The target is Hsp20, a small heat shock protein from Nitrososphaerota, and the sequence used here may cover just one domain. The site is a patch of strands and neighboring loops, and the binder is an antibody Fv.

Target sequence: MTKDQKPQFKAREAEAKNWVYDLIKGDNQFVFVAEVPGPDDKIMVRLIDGILYVRGSGGFSKEVIIEGSNEMQISDFKYRNGVLTLKIN

Starting antibody: VH: QVQLVESGGGVVQPGRSLRLSCAASGFTISDFDMHWVRQAPGKGLEWVAIIREFSGKKYYADSVKGRFTISRDNSKNTLHLQMNSLRAEDTAIYYCARGPPPEPGFYQYPGIEVWGQGTTVTVSS VL: QSVLTQPPSVSEAPRQRVTISCSGSSSNIGRQAVNWYQQFPGKAPKLLIYYNDKRPSGVSDRFSGSKSGTSASLAISGLQSEDEAYYYCAAWGRKGTHLVFGGGTKLTVL

All structures and binding effects here come from model predictions, so experiments might tell a different story. Residues are numbered sequentially along each chain, not by an antibody scheme.

At the start, heavy-chain CDR-H2 lies against target I48, I51, Y53 and R55, while CDR-H3 hydrogen-bonds to the backbone of target I43 and V45. Light-chain CDR-L3 meets target D49 and E71. Each design is made from and compared with the parent sequence, meaning the best one so far.

What does heavy-chain F106Y/Q108S do? In CDR-H3, F106 rests against target I74, S75 and F77, while Q108 has no consistent contact.

Result: Predicted binding is essentially unchanged, and the parent sequence stays. Y106 touches the same three residues and S108 finds no lasting partner, which suggests that the aromatic contact tolerates an added hydroxyl.

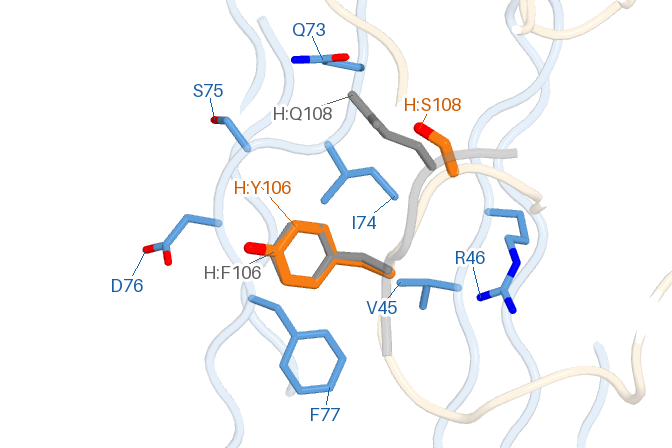
Heavy-chain F106Y/Q108S near target I74, S75 and F77, with old side chains in gray, new ones in orange and target residues in blue. Each close-up shows one of several predicted models, with close polar atoms joined by dashes; the discussion ignores those that don't recur across predictions.

How does light-chain T97A fare, shortening a CDR-L3 residue that sits against target D49?

Result: Predicted affinity is much lower, and T97 stays. The model cannot place this antibody reliably. Alanine lacks threonine's hydroxyl and branching methyl, either of which may help seat the loop.

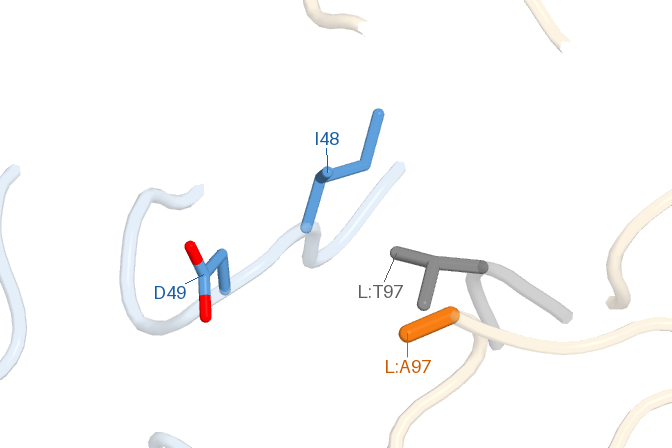
Light-chain T97A beside target I48 and D49.

What happens when heavy-chain F106L joins light-chain K95L? F106 contacts target I74, S75 and F77. K95, in CDR-L3, lies against target E71 and shares a backbone hydrogen bond with target D49.

Result: Predicted binding is reduced, so neither mutation is kept. No dependable binding geometry emerges, and the cost could come from losing the ring, the positive charge or both.

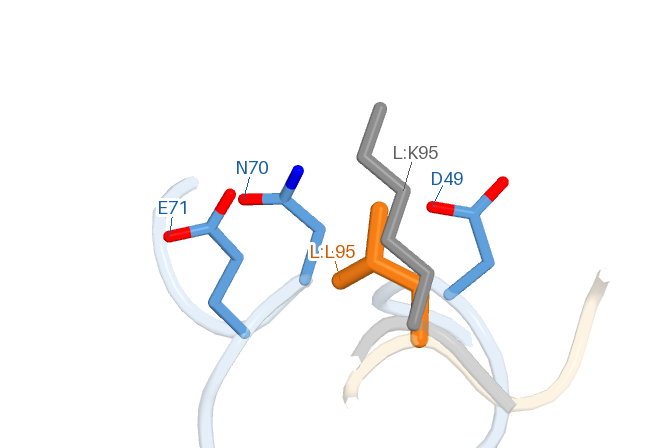
Light-chain K95L, overlaid on the parent pose, near target D49, N70 and E71.

What about heavy-chain K57R/F106W? K57, in CDR-H2, touches target I51, and F106 covers target I74, S75 and F77.

Result: Predicted binding is improved, and this design becomes the parent sequence. R57 keeps the I51 contact, adding a hydrogen bond to target Y53 and a salt bridge to target E63. W106 has the same partners as phenylalanine. Arginine's broad, charged tip may suit these polar neighbors, though this design alone cannot divide the credit.

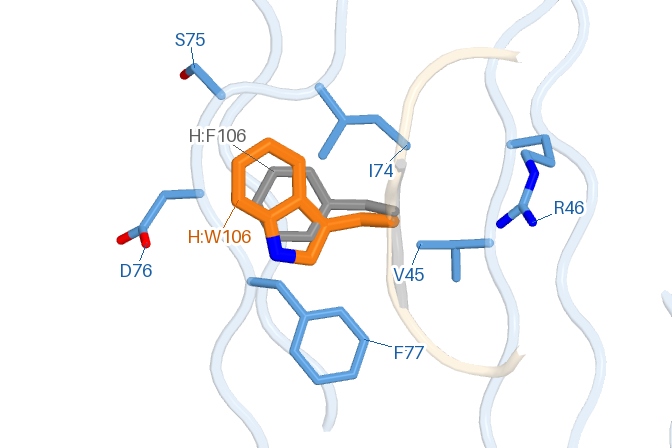
Heavy-chain F106W beside target I74, S75 and F77.

What if heavy-chain R57K restores the lysine while W106 stays? The arginine engages target I51, Y53 and E63.

Result: The reversal is computed to be strongly unfavorable, so R57 remains. Lysine only grazes I51 and Y53, and heavy-chain E103, G105 and Y107 lose their backbone hydrogen bonds to target R46. With position 57 isolated, arginine looks like the source of the previous gain, perhaps by steadying the wider heavy-chain interface.

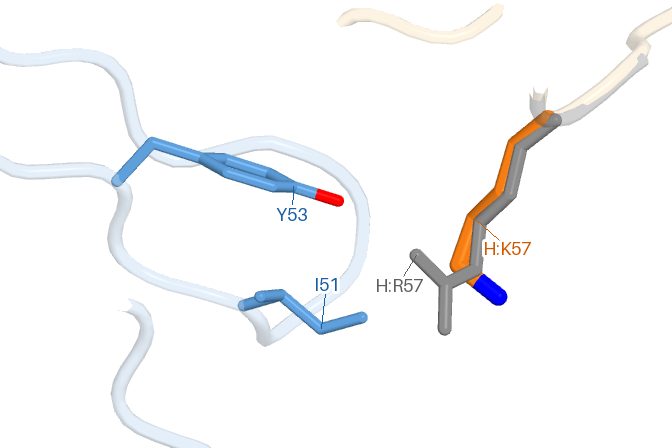
Heavy-chain R57K near target I51 and Y53, with the parent overlaid on the new pose.

How does light-chain T97L, which puts a larger, nonpolar side chain in place of threonine, affect the contact with target D49?

Result: Predicted affinity is lower, and the mutation is dropped. Leucine still reaches D49, but light-chain K95 stops packing against it. Taken with the alanine design, this suggests that threonine's compact branching or its hydroxyl matters.

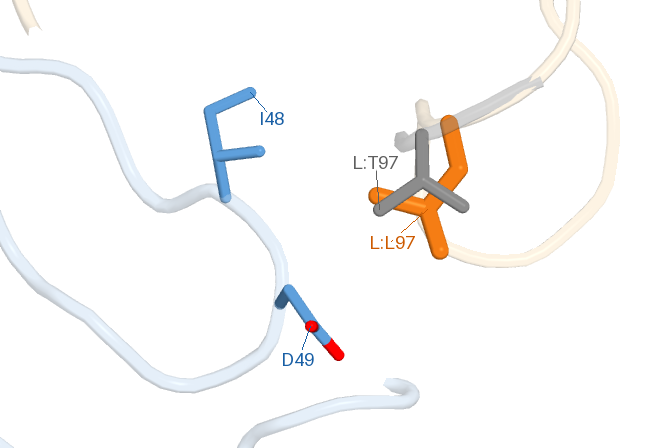
Light-chain T97L next to target I48 and D49.

What comes of heavy-chain E53L/P104Y? E53 in CDR-H2 forms a salt bridge with target R55, and P104 in CDR-H3 leans on D41 in a target helix.

Result: Predicted binding is sharply reduced, leaving the parent sequence in place. The modelled complex is too uncertain to read. Removing a charge pair could be costly, as could replacing a loop-stiffening proline with a bulky ring.

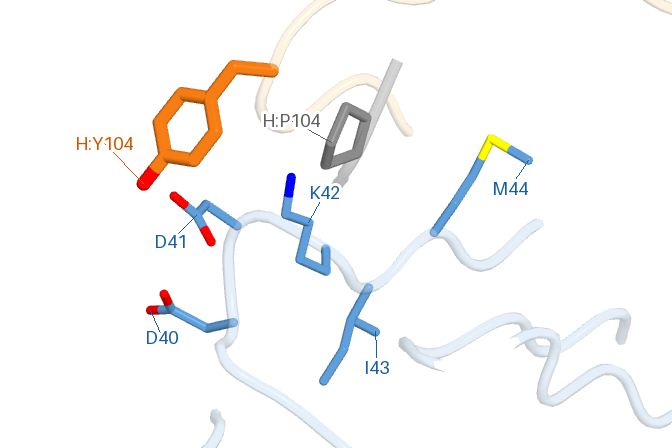
Heavy-chain P104Y, overlaid on the parent pose, near target D41, I43 and M44.

How does heavy-chain Y107E combine with light-chain K95H? The backbone of Y107, in CDR-H3, hydrogen-bonds to target R46. K95 touches target D49 and E71 and bonds to the D49 backbone.

Result: The pair is computed to be very unfavorable and is set aside. H95 keeps the backbone bond and adds hydrogen bonds to target E71 and the N70 backbone, while heavy-chain W106 gains target V45. However, E107 hardly reaches R46, and heavy-chain F54 and P102 lose target M44. Those losses may outweigh the additions.

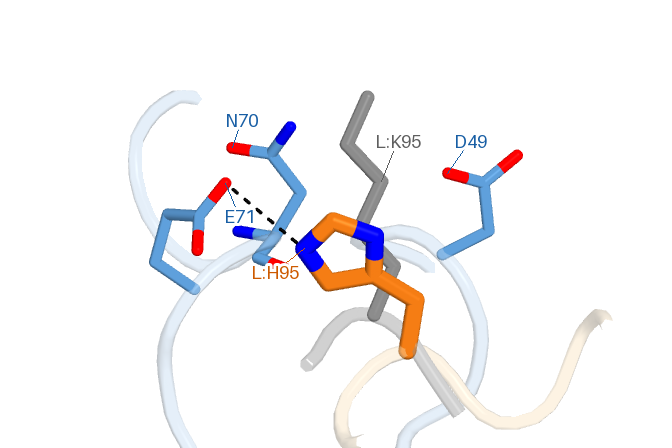
Light-chain K95H among target D49, N70 and E71.

What does light-chain R94Y do to a CDR-L3 position that rests on target E71?

Result: Predicted affinity is far lower, so the parent sequence stands. There is no trustworthy pose to explain why, though a broad, rigid ring may fit poorly against this target loop.

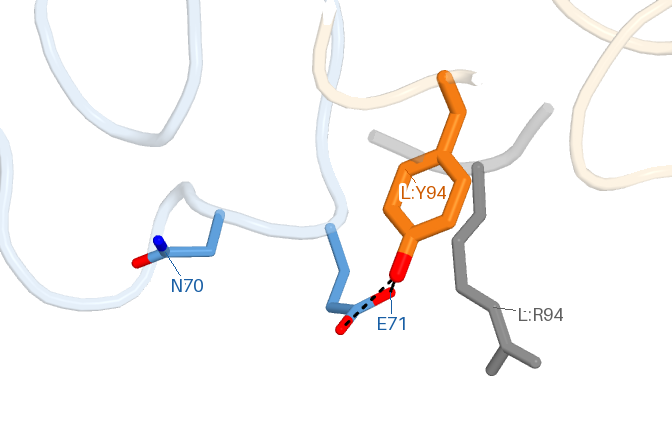
Light-chain R94Y near target N70 and E71.

What follows from pairing heavy-chain R57Y with light-chain Q32H? R57 contacts target I51, Y53 and E63, whereas Q32 in CDR-L1 just brushes target Q73.

Result: Predicted binding is greatly reduced, and both mutations are discarded. The antibody's placement is unresolved. Losing arginine is a plausible cause given the lysine reversal, but the histidine may contribute.

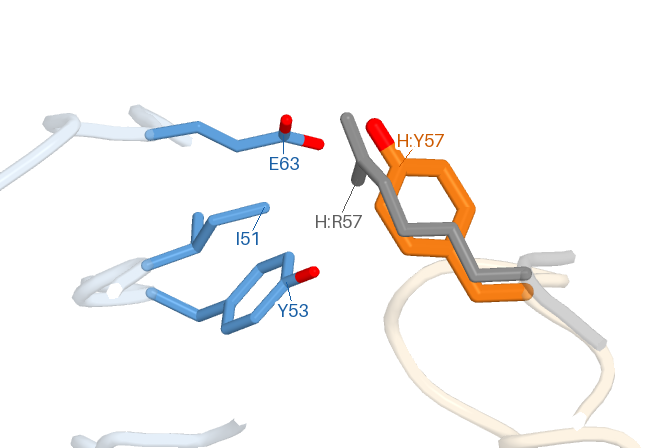
Heavy-chain R57Y beside target I51, Y53 and E63.

How does the interface respond to heavy-chain S55W, which enlarges a small CDR-H2 residue lying against target Y53?

Result: The mutation is computed to be unfavorable, and serine stays. Tryptophan keeps Y53 and also reaches target K62 and E63, so the contacts do not explain the decline. One possibility is that covering charged residues with a large ring costs more than it returns.

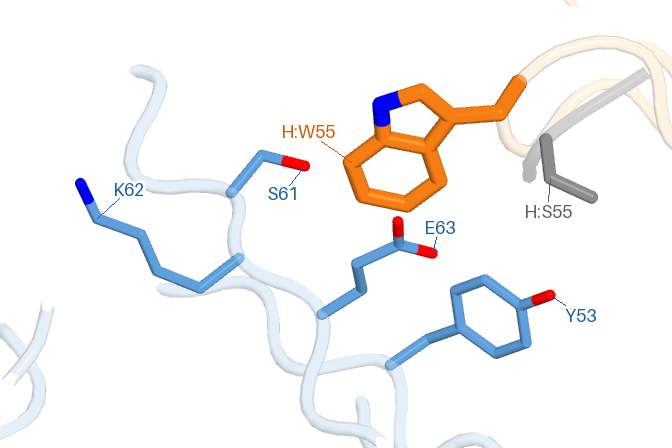
Heavy-chain S55W with target Y53, K62 and E63.

What is the effect of heavy-chain F54V/Y109R? F54 in CDR-H2 spreads across target M44, R46, Y53 and R55. Y109 in CDR-H3 has no stable contact in this parent sequence.

Result: Predicted affinity is much lower, and the pair is not kept. The model settles on no clear arrangement. Valine may cover the strands poorly, or the added positive charge may be unwelcome at a site that already has arginines.

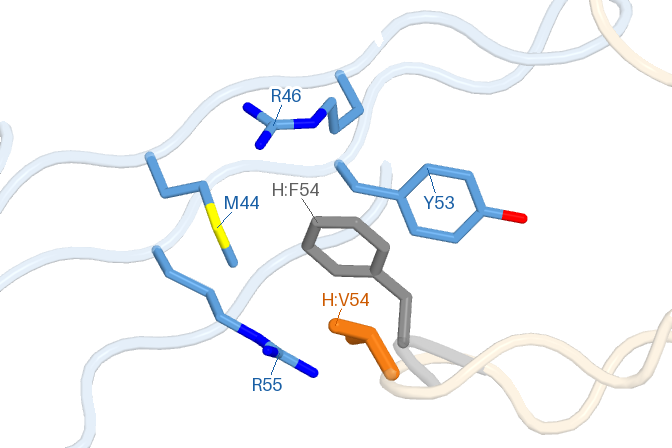
Heavy-chain F54V, overlaid on the parent pose, near target M44, R46, Y53 and R55.

What about light-chain R94I, which swaps the arginine lying on target E71 for a branched hydrocarbon?

Result: Predicted affinity is higher, and I94 enters the parent sequence. It keeps the E71 contact, and light-chain R31 gains hydrogen bonds to target Q73, although light-chain K95 no longer packs against target D49. The positive charge appears dispensable, and compact isoleucine may let nearby loops settle in a way that tyrosine does not.

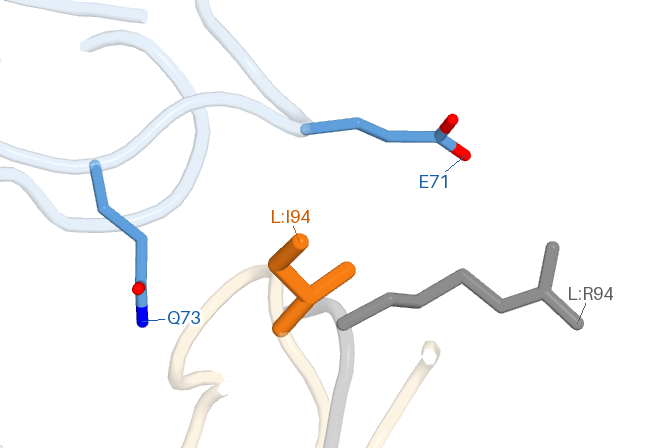
Light-chain R94I beside target E71 and Q73.

What happens with heavy-chain F54E plus light-chain Q32T? F54 now lies against target R46, Y53 and R55, and Q32 skims target Q73.

Result: Predicted binding is improved, and both mutations are carried forward. E54 touches only Y53, and T32 has no regular partner. Light-chain R31 trades its packing and a hydrogen bond at Q73 for a bond to the target E71 backbone, while heavy-chain R52 comes close to the like-charged target R46. Glutamate may offset that concentration of positive charge, but it shows no salt bridge, and neither mutation is tested alone.

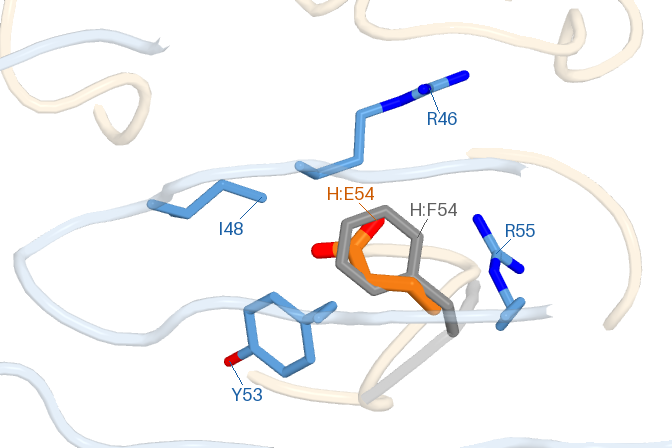
Heavy-chain F54E near target R46, Y53 and R55.

How does heavy-chain Y59F fare alongside light-chain K95L? Y59 in CDR-H2 sits on target I48, while K95 touches target E71 and bonds to the target D49 backbone.

Result: This combination is computed to be highly unfavorable and is left behind. F59 keeps I48, and L95 keeps the backbone bond but shifts from E71 to target D49 and N70. Heavy-chain R57 gains a salt bridge to D49, and light-chain I94 loses target Q73. Removing lysine from an acidic neighborhood may be the problem, although the missing tyrosine hydroxyl could also matter.

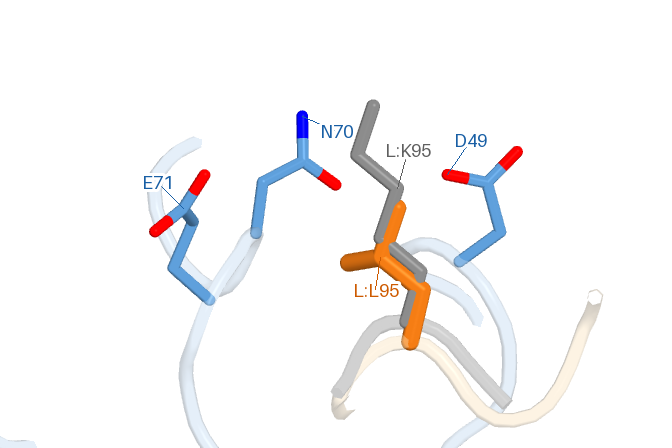
Light-chain K95L next to target D49, N70 and E71.

What does heavy-chain S55F/R57A change? S55 touches target Y53, while R57 hydrogen-bonds to that tyrosine and rests on target I51.

Result: Predicted binding is reduced, and the parent sequence holds. F55 contacts target Y53 and E63, and heavy-chain Q108 picks up target I74, but A57 makes only a glancing contact with Y53. The additions apparently fail to replace what arginine supplies.

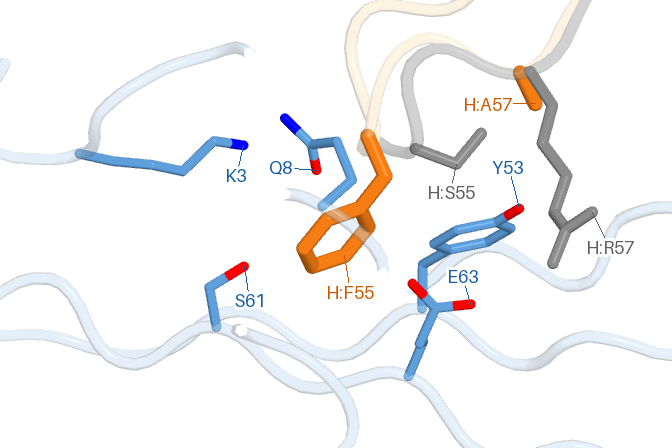
Heavy-chain S55F/R57A near target Y53, S61 and E63, with the parent overlaid on the new pose.

What if heavy-chain R57I is combined with light-chain T97G? R57 engages target I51 and Y53, and T97 meets target D49.

Result: Predicted affinity is far lower, and neither mutation is adopted. No reliable complex is available to inspect. Both positions are sensitive when mutated alone, so either loss could be responsible.

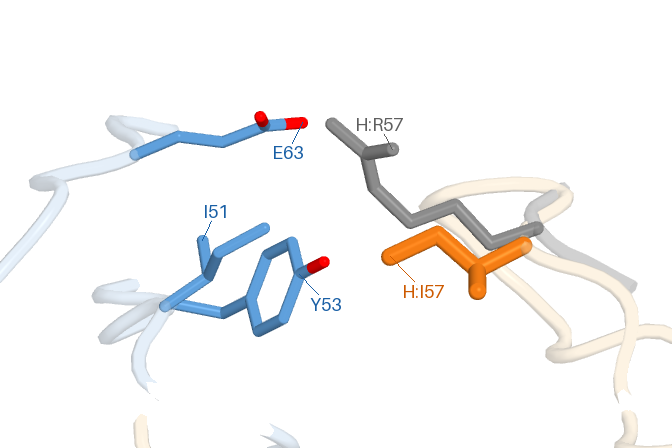
Heavy-chain R57I, overlaid on the parent pose, near target I51, Y53 and E63.

The best design overall carries heavy-chain F54E/K57R/F106W and light-chain Q32T/R94I. Its predicted binding is greatly improved over the start, and its interface is modelled with confidence.

Final antibody: VH: QVQLVESGGGVVQPGRSLRLSCAASGFTISDFDMHWVRQAPGKGLEWVAIIREESGRKYYADSVKGRFTISRDNSKNTLHLQMNSLRAEDTAIYYCARGPPPEPGWYQYPGIEVWGQGTTVTVSS VL: QSVLTQPPSVSEAPRQRVTISCSGSSSNIGRTAVNWYQQFPGKAPKLLIYYNDKRPSGVSDRFSGSKSGTSASLAISGLQSEDEAYYYCAAWGIKGTHLVFGGGTKLTVL

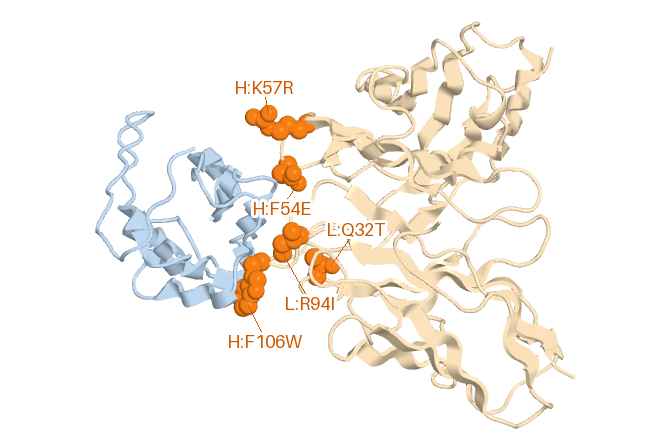
The whole final complex, with the target in pale blue, the antibody in pale orange and the mutated side chains as orange spheres.

For this target, the predictions favor arginine at heavy-chain 57, lying against target I51 and hydrogen-bonding to Y53. Even lysine is a poor substitute, although the salt bridge to target E63 does not persist in the final model. Nearby, they favor a small heavy-chain S55 and retain heavy-chain E53 opposite target R55. Support for heavy-chain E54 comes only in combination with light-chain T32.

In CDR-H3, the preferred design uses heavy-chain G105 for backbone bonds to target I43 and V45, and an aromatic residue at heavy-chain 106 to cover target I74 and F77, with no evidence that tryptophan is the best ring. On the light chain, the predictions favor isoleucine at 94 against target E71 and Q73, and threonine at 97 against target D49. Light-chain K95 also seems worth keeping, though it is only ever changed alongside another residue.

The models discourage replacing heavy-chain R57, putting large rings at heavy-chain 55 or light-chain 94, and swapping light-chain T97 for a nonpolar residue. Extra contacts alone are a poor guide, since several designs gain them while predicted affinity falls.